Mutating an antibody Fv against a DUF6881 domain-containing protein

The target, a DUF6881 domain-containing protein from Bacillota, or possibly one domain of it: MERNIEYIQLFMEYESDDMPMVYFYEVDVNDDRFALRAIEIFVDRTVKFYNDLYCDVVEVCPIPTVDELNEKVWGEGFYATIISKGKFDEIWNTGIYNESLTAT

The starting antibody Fv: VH: EVQLVQSGAEVKKPGSSVKVSCKASGGTFSSYYISWVRQAPGQGLEWMGAISPKKGIANYAQKFQGRVTITADESTSTAYMELSSLRSEDTAVYYCAREGLTRPYLEYWGQGTLVTVSS VL: NFMLTQPHSVSESPGKTVTISCTRSSGDVRSINIQWYQQRPGSAPTTVIYENNKRASGVPDRFSGSIDSSSNSASLTISGLKTEDEADYYCQSSFPFKVHLIFGGGTKLTVL

A model of the two together, with the target as the first chain:
């Protein structure tokens, strides 16, 4: 049986001490878009990893599609793109994110 | 049309427990969080916790951690909230409400269950 | 978590316009969505506005919502005020990736 896994990069354009600046989600499309893994990048580039989202302090609802996120269903400050599994896994395995903290 | 029907009013003594039910009809039960919100007389709305029936995992506001247990039964499309070690300040109307998995707002509300805690 | 602060009460005459504010204590109001609920005496709350400015089904277009980044707040505006609009109004939000819901303290609207 073929799994349908989608990888999303999500930016929050407005800096805040209480929110990550960049999010990465590994999404199981065939399991109601629940996330399997997540990565959060903070303004100081601290990286947090989540692989048991429903038992951690981060309680993630099913992840909207990139189109829904870009229609601002989570708020005006969010911008989302599709990314590759390779990009997700590189950050997951290294714990290093050197790219921009903003979409622009 | 989604409806949430709650169990009837209860009068309880301090130190006891109450279990309120919330039966959902007219929609998919397992895919939506059910939240519990209470309102003491003359006071505002206070979120107590929520459950994902599909995942069977409940989350609680810190204030209620250790006293509240939220459960769900998919076979009967019913969520439950149990509050233990009741005190007079727990006198309130208790609401269940359904939220969407991708839209964290309360779209459908139960009618409320008055729980009165008195000696 | 953040707090949402509302005025305790507001009043206005029928036919006029009233605005109820909801101020976010910390963080940027643009990183969340604000909902508004109406609660008439003795009744469960009902949704009037979701996702900052979208009206729930059956809500008249005289109800509107907005956010303002300079004051870090949301507003519910009711124009053409009617006596049946007398109710308590609550703003609500959450981090979109969390289940925990945050309510404002509520605002009693009196129509005189």
């Amino acid at each position: 049986m073929e799994r349908n896994i989608e990888y999303i990069q999500l930016f929050m354009e407005y800096e805040s001490d209480d929110m990550p600046m960049v999010y990465f989600y590994e999404v199981d499309v065939n399991d109601d878009r629940f996330a399997l893994r997540a990565i959060e990048i903070f303004v100081d580039r601290t990286v947090k990893f989540y692989n048991d989202l429903y038992c951690d302090v981060v309680e993630v609802c099913p992840i909207p599609t990139v189109d829904e996120l870009n229609e601002k269903v989570w708020g005006e400050g969010f911008y989302a793109t599709i990314i590759s599994k390779g990009k997700f896994d590189e950050i997951w395995n290294t714990g290093i994110y050197n790219e921009s903290l903003t979409a622009t | 049309e989604v409806q949430l029907v709650q169990s009837g009013a209860e009068v309880k003594k301090p130190g006891s427990s109450v279990k309120v039910s919330c039966k959902a009809s007219g929609g998919t039960f397992s895919s939506y969080y059910i939240s519990w919100v209470r309102q003491a007389p003359g006071q505002g709305l206070e979120w107590m916790g929520a459950i994902s029936p599909k995942k069977g995992i409940a989350n609680y506001a810190q204030k209620f951690q250790g006293r509240v247990t939220i459960t769900a039964d998919e076979s009967t499309s019913t969520a439950y909230m149990e509050l233990s070690s009741l005190r007079s300040e727990d006198t309130a109307v208790y609401y269940c409400a359904r939220e969407g998995l991708t839209r964290p707002y309360l779209e459908y509300w139960g009618q409320g269950t008055l729980v009165t805690v008195s000696s | 978590n953040f707090m949402l602060t509302q005025p305790h009460s507001v009043s206005e005459s029928p036919g006029k316009t009233v605005t109820i504010s909801c101020t976010r204590s910390s963080g940027d109001v643009r990183s969340i969505n604000i909902q508004w609920y109406q609660q008439r005496p003795g009744s469960a709350p009902t949704t009037v506005i979701y996702e900052n400015n979208k009206r729930a089904s059956g809500v008249p277009d005289r109800f509107s919502g907005s956010i303002d980044s300079s004051s870090n707040s949301a507003s519910l505006t009711i124009s053409g005020l009617k006596t049946e609009d007398e109710a308590d109004y609550y703003c609500q939000s959450s981090f979109p990736f969390k289940v925990h819901l945050i309510f404002g303290g509520g605002t009693k609207l009196t129509v005189l």

The site combines exposed hydrophobic residues, including target M19, Y23, C61, P62 and W74, with many acidic ones. At the start, the light chain covers target Y14, M19 and the V73 to G77 loop, while the heavy chain lies over target C61 to P64 and pairs two lysines with target D31 and D32. Residues are numbered sequentially along each chain, without an antibody numbering scheme. All structures and changes in binding described here come from computer prediction, and none was measured experimentally.

1. Light-chain P96I replaces a CDR-L3 proline that rests against target W74 and F78. Computed binding goes down sharply from the starting design, and the complex can no longer be modelled with confidence. Isoleucine is also hydrophobic, so the trouble may be its extra bulk, or the loss of proline's backbone restraint in this version of the loop.

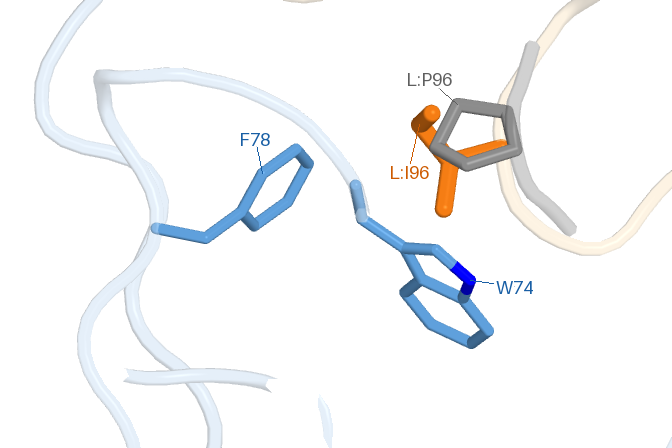
Light-chain P96I beside target W74 and F78, with the old side chain in gray, the new one in orange and target residues in blue. These views use one predicted model apiece and draw its polar contacts as dashes; a bond that most other predictions lack is treated as absent in the text.

2. Light-chain R30A shortens a CDR-L1 arginine that lies against target Y14 and forms backbone-to-backbone hydrogen bonds with target E76 and G77. The design is a far poorer predicted binder, with no reliable model of its contacts. Alanine has the same backbone groups, which suggests that a substantial side chain against Y14 helps hold this loop in place.

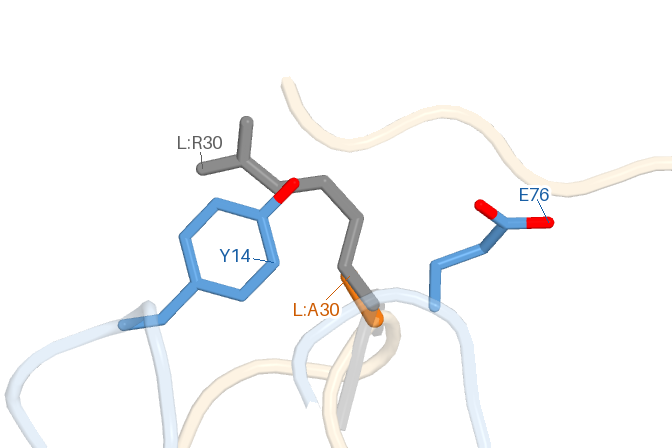
Light-chain R30A with target Y14 and E76.

3. Light-chain I32N puts a polar amide in place of a CDR-L1 isoleucine that only grazes target W74 and G75. The mutation is predicted to be deleterious. Asparagine makes similarly marginal contact, with target M19 and W74, so the contacts do not explain the loss. The isoleucine may help support the shape of its own loop.

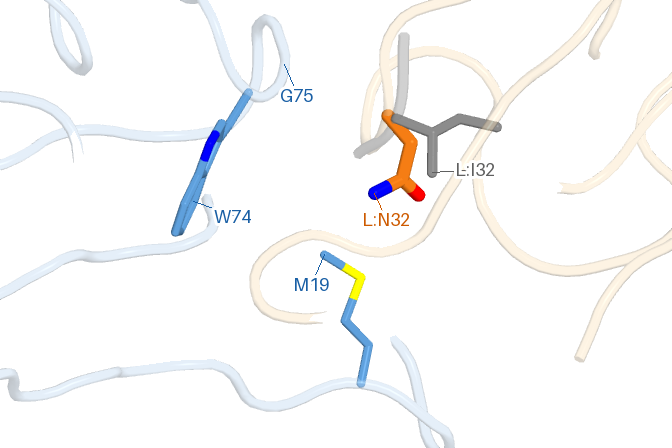
Light-chain I32N near target M19, W74 and G75.

4. Light-chain I32L+F95T changes the same isoleucine, at the fringe of target W74 and G75, and removes a CDR-L3 ring that sits against target D18 and M19. Computed binding drops steeply, and the antibody's placement becomes uncertain. Threonine would probably cover the methionine less well than phenylalanine does, but the effects of the two mutations cannot be separated.

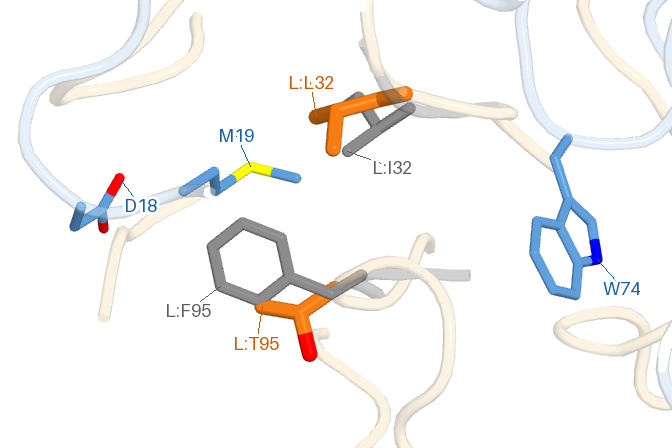
Light-chain I32L+F95T with target D18, M19 and W74.

5. Light-chain G27I+N33G alters two CDR-L1 positions. G27 lies just within reach of target S16, while N33 hydrogen-bonds to the backbone of target V73 and leans on W74. The pair is predicted to be strongly deleterious and yields no trustworthy complex. Removing one glycine and adding another could reshape the loop, quite apart from the loss of the asparagine's contacts.

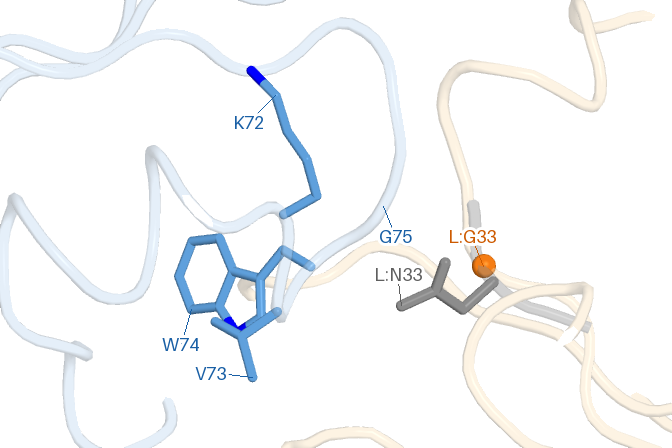
Light-chain N33G beside target K72, V73, W74 and G75.

6. Light-chain F97P replaces a CDR-L3 phenylalanine nestled among target M19, Y23 and W74. Computed binding goes up, and this becomes the best design so far. Proline keeps contact with target Y23 and W74 and adds V60, and its backbone hydrogen-bonds to that of target C61. Elsewhere, light-chain I67 meets target E76, while light-chain P96 loses target F78. Proline probably holds the loop in a shape suited to the backbone pairing, which could outweigh the lost aromatic surface.

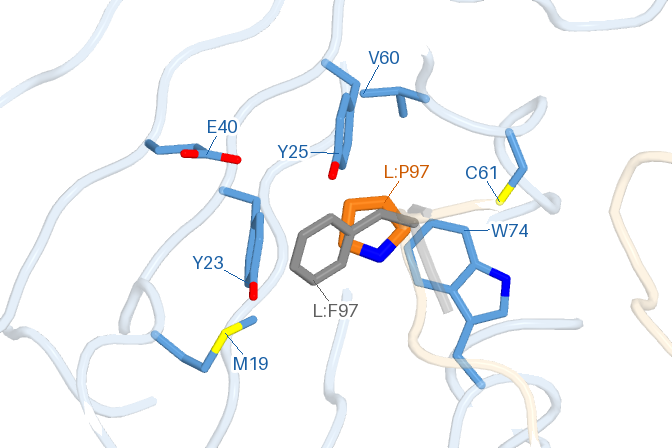
Light-chain F97P among target M19, Y23, V60, C61 and W74.

7. With F97P carried forward, heavy-chain E99Q + light-chain K98R changes both CDR3 loops. The glutamate has no consistent target contact, and the lysine only brushes target V58, E59 and C61. The result is a better predicted binder, and both mutations are kept. Light-chain R98 forms a salt bridge with target E40, and heavy-chain T102 gains a backbone hydrogen bond to target W74. Arginine's longer reach is a plausible cause, but removing a negative charge near an acidic target may also help.

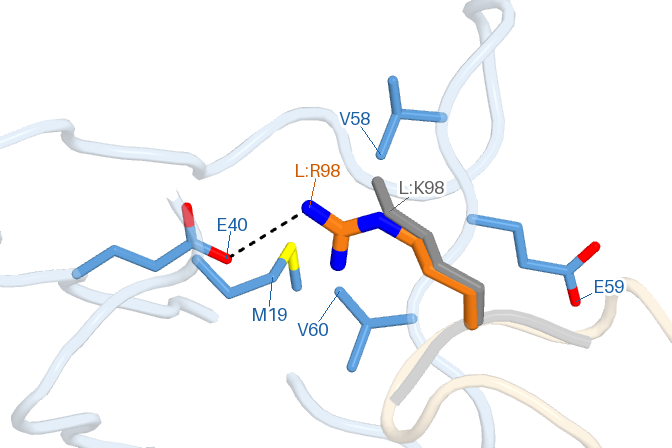
Light-chain K98R with target E40, V58, E59 and V60.

8. Heavy-chain N59H exchanges a CDR-H2 asparagine that, in the best design so far, rests against target E59. The mutation is predicted to be neutral and is not kept. Histidine preserves the contact and adds a hydrogen bond to the glutamate. Such a bond may gain little, because both partners must give up bonds to water to form it.

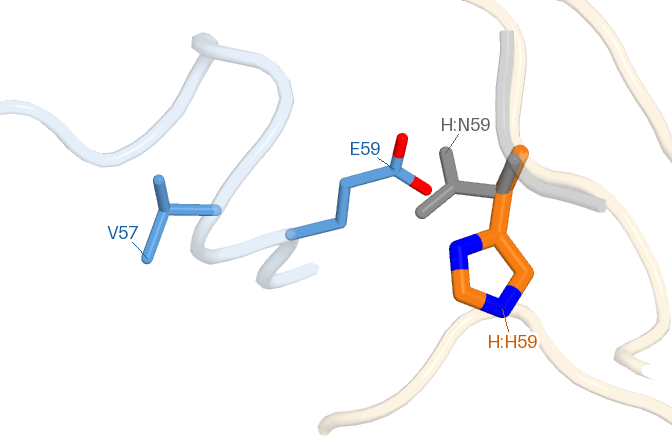
Heavy-chain N59H near target V57 and E59.

9. Light-chain D28E adds one methylene to a CDR-L1 aspartate that contacts target Y14. Computed binding goes down. Glutamate has the same charge and still lies against Y14, so the contacts offer no clear explanation. The shorter aspartate may simply fit the geometry of this loop better.

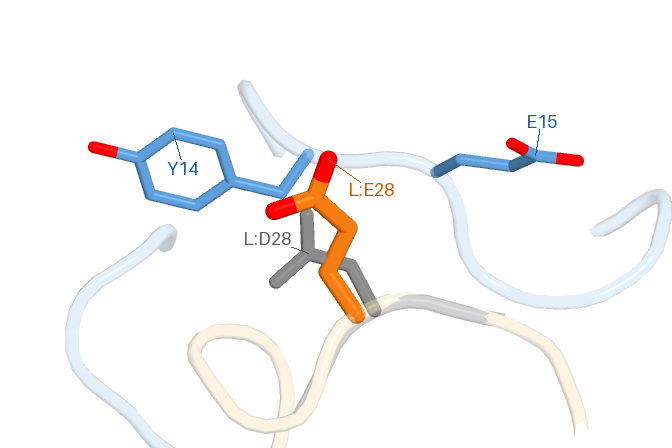
Light-chain D28E beside target Y14 and E15.

10. Heavy-chain S30T + light-chain R30F changes both CDR1 loops. The serine skims target D32. The arginine hydrogen-bonds to target Y14, lies against Y14 and E76, and pairs its backbone with E76 and G77. Computed binding is about unchanged, and neither mutation is retained. Threonine stays at the margin, while phenylalanine preserves the packing and backbone bonds but lacks the hydrogen bond to Y14. Taken with R30A, this suggests that light-chain position 30 needs packing surface more than positive charge.

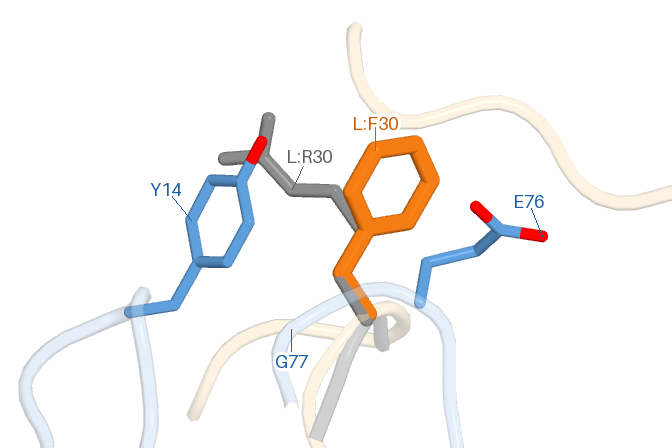
Light-chain R30F with target Y14, E76 and G77.

11. Light-chain P97L replaces the proline that touches target Y23, V60 and W74 and shares a backbone hydrogen bond with target C61. This is a much poorer predicted binder, and its modelled contacts are too uncertain to interpret. Hydrophobicity alone seems insufficient here: leucine offers neither the constrained backbone of proline nor the flat ring of the earlier phenylalanine.

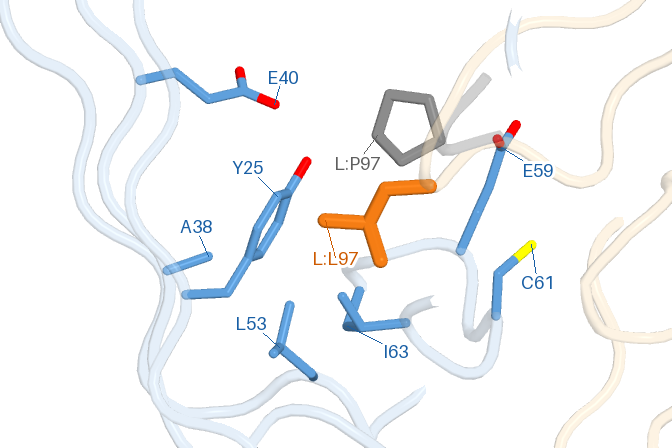
Light-chain P97L with target Y25, E40, E59, C61 and I63.

12. Heavy-chain Y33A+L101E removes a CDR-H1 ring from target C61 and P62, and puts an acid in place of a CDR-H3 leucine that contacts target D32 and P62. Together they are predicted to be deleterious. Alanine meets target V60, and glutamate scarcely reaches P62. Heavy-chain S31 and Y32 pick up target D32 and P62 respectively, but heavy-chain K55 loses its salt bridge to target D31, and heavy-chain T102 leaves target P62 and I63. Reduced nonpolar cover and repulsion near D32 could both contribute.

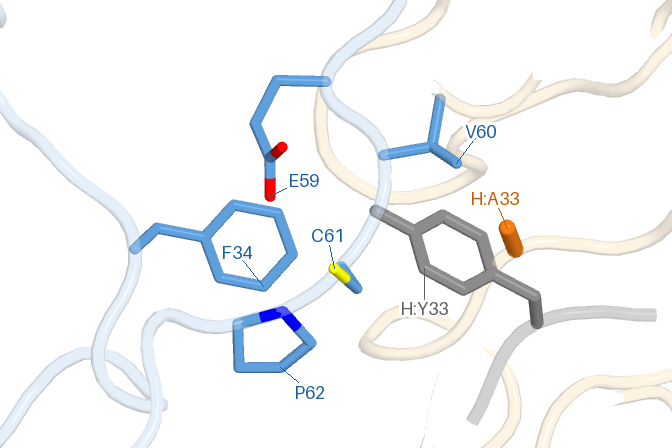
Heavy-chain Y33A near target F34, V60, C61 and P62.

13. Light-chain D28S swaps the aspartate against target Y14 for a smaller, uncharged residue. Computed binding falls below that of the best design so far. Serine makes only glancing contact with the tyrosine. Since glutamate also fares worse despite keeping the charge and the contact, the position may favor aspartate's particular combination of length and charge.

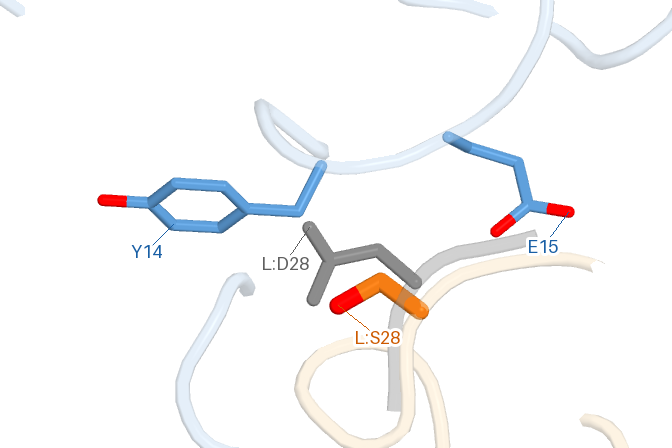
Light-chain D28S beside target Y14 and E15.

14. Heavy-chain Y33A, now on its own, removes the ring that covers target C61 and P62. The design is a poorer predicted binder. Alanine has no lasting contact with the target, and heavy-chain CDR-H3 loses interactions too: L101 with target D32, T102 with target I63, and the R103 salt bridge with target E68. The tyrosine therefore appears to matter in its own right, perhaps partly by helping to seat the neighboring loop.

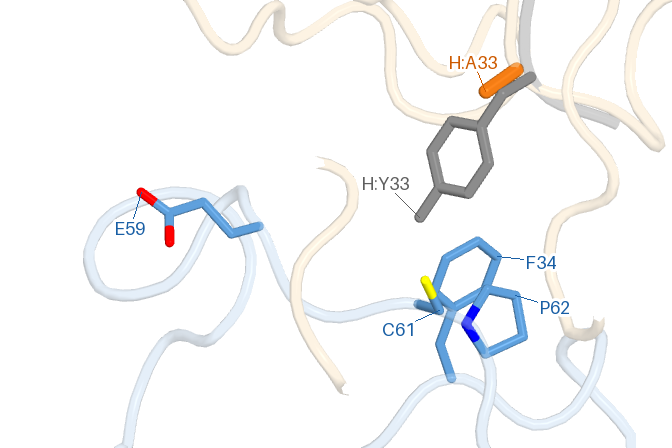
Heavy-chain Y33A with target F34, E59, C61 and P62.

15. Light-chain N33Y puts a large ring where asparagine hydrogen-bonds to the backbone of target V73 and touches W74. Computed binding goes down by a wide margin. Tyrosine bonds to the backbone of target K72 instead and lies against W74 and G75, but the same heavy-chain CDR-H3 interactions disappear as in the previous design. Its bulk probably shifts the antibody on the target, so that reasonable local contacts come at a cost elsewhere.

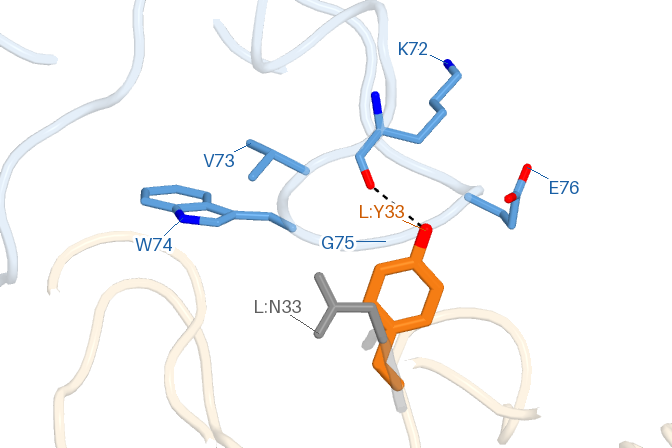
Light-chain N33Y beside target residues K72 to E76.

16. Heavy-chain Y33L + light-chain D28Y replaces the tyrosine on target C61 and P62 and the aspartate on target Y14. The combination is predicted to be highly deleterious. Leucine finds no stable target contact, while the new tyrosine touches target Y14 and E15. Light-chain R30 no longer presses against target E76, although heavy-chain K54 gains packing with target D32 and light-chain P97 with target Y25. Other mutations at each position are unfavorable alone, so both may share in the loss.

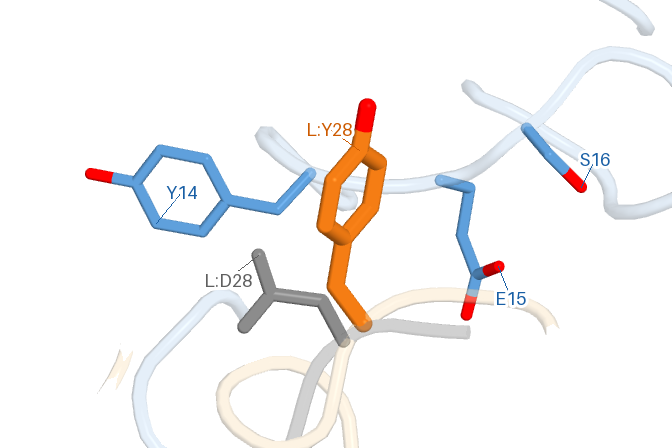
Light-chain D28Y near target Y14, E15 and S16.

17. Light-chain N33S+P96V changes two residues that touch target W74, the asparagine also bonding to the backbone of target V73. Computed binding goes up, and both mutations are kept. Serine only skirts target V73 to G75, while valine contacts W74 and restores the contact with target F78. Heavy-chain I57 also gains target V58. Valine may fit this aromatic patch where the larger isoleucine does not, although P96I was tested with a different neighbor, F97, and with N33 present. Serine may also ease crowding, so neither mutation can take sole credit.

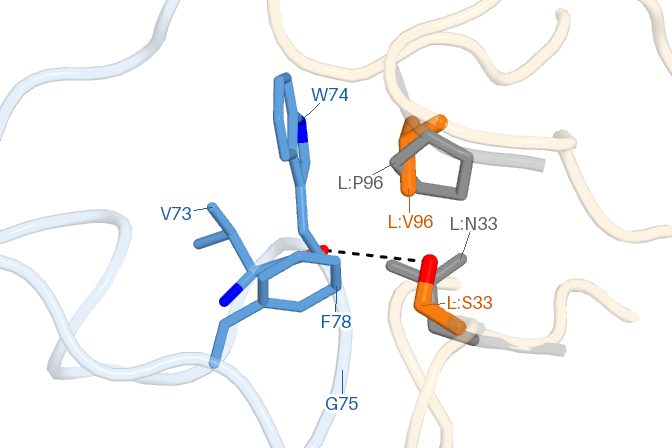
Light-chain N33S+P96V with target V73, W74, G75 and F78.

The best design overall is design 17, a far better predicted binder than the start, with a confidently modelled interface. It carries heavy-chain E99Q and light-chain N33S+P96V+F97P+K98R.

Its sequence: VH: EVQLVQSGAEVKKPGSSVKVSCKASGGTFSSYYISWVRQAPGQGLEWMGAISPKKGIANYAQKFQGRVTITADESTSTAYMELSSLRSEDTAVYYCARQGLTRPYLEYWGQGTLVTVSS VL: NFMLTQPHSVSESPGKTVTISCTRSSGDVRSISIQWYQQRPGSAPTTVIYENNKRASGVPDRFSGSIDSSSNSASLTISGLKTEDEADYYCQSSFVPRVHLIFGGGTKLTVL

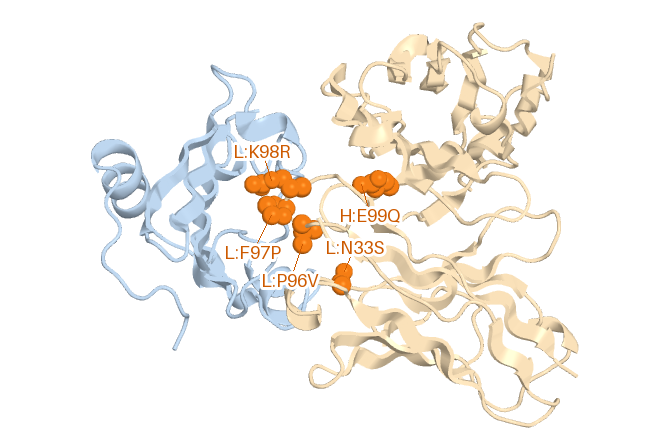
The whole final complex, with the target in pale blue, the antibody in pale orange and side chains that differ from the start as orange spheres.

The predictions favor a light-chain CDR-L3 that fits the target's hydrophobic patch closely: F95 on target M19, a compact nonpolar residue at 96 against target W74 and F78, and proline at 97, whose backbone pairs with target C61. Arginine at light-chain 98 reaches target E40 and is favored together with an uncharged glutamine at heavy-chain 99. In light-chain CDR-L1, they favor aspartate at 28 and a large side chain, arginine or phenylalanine, at 30, both against target Y14, along with isoleucine at 32 and a small polar residue at 33.

On the heavy chain, the preferred models keep Y33 over target C61 and P62, with L101 and T102 covering the adjoining surface from target F34 to P64. Basic heavy-chain residues meet the surrounding acids: K54 and K55 at the target's D31 and D32 patch, and R103 at target E68.

The predictions argue against trimming heavy-chain Y33 or light-chain R30 to alanine, replacing light-chain D28, or making light-chain I32 polar. They also disfavor tyrosine at light-chain 33 and, in the backgrounds tested, isoleucine at light-chain 96 or leucine at 97. Around target W74, they favor a close fit and a suitable loop shape over added hydrophobic bulk.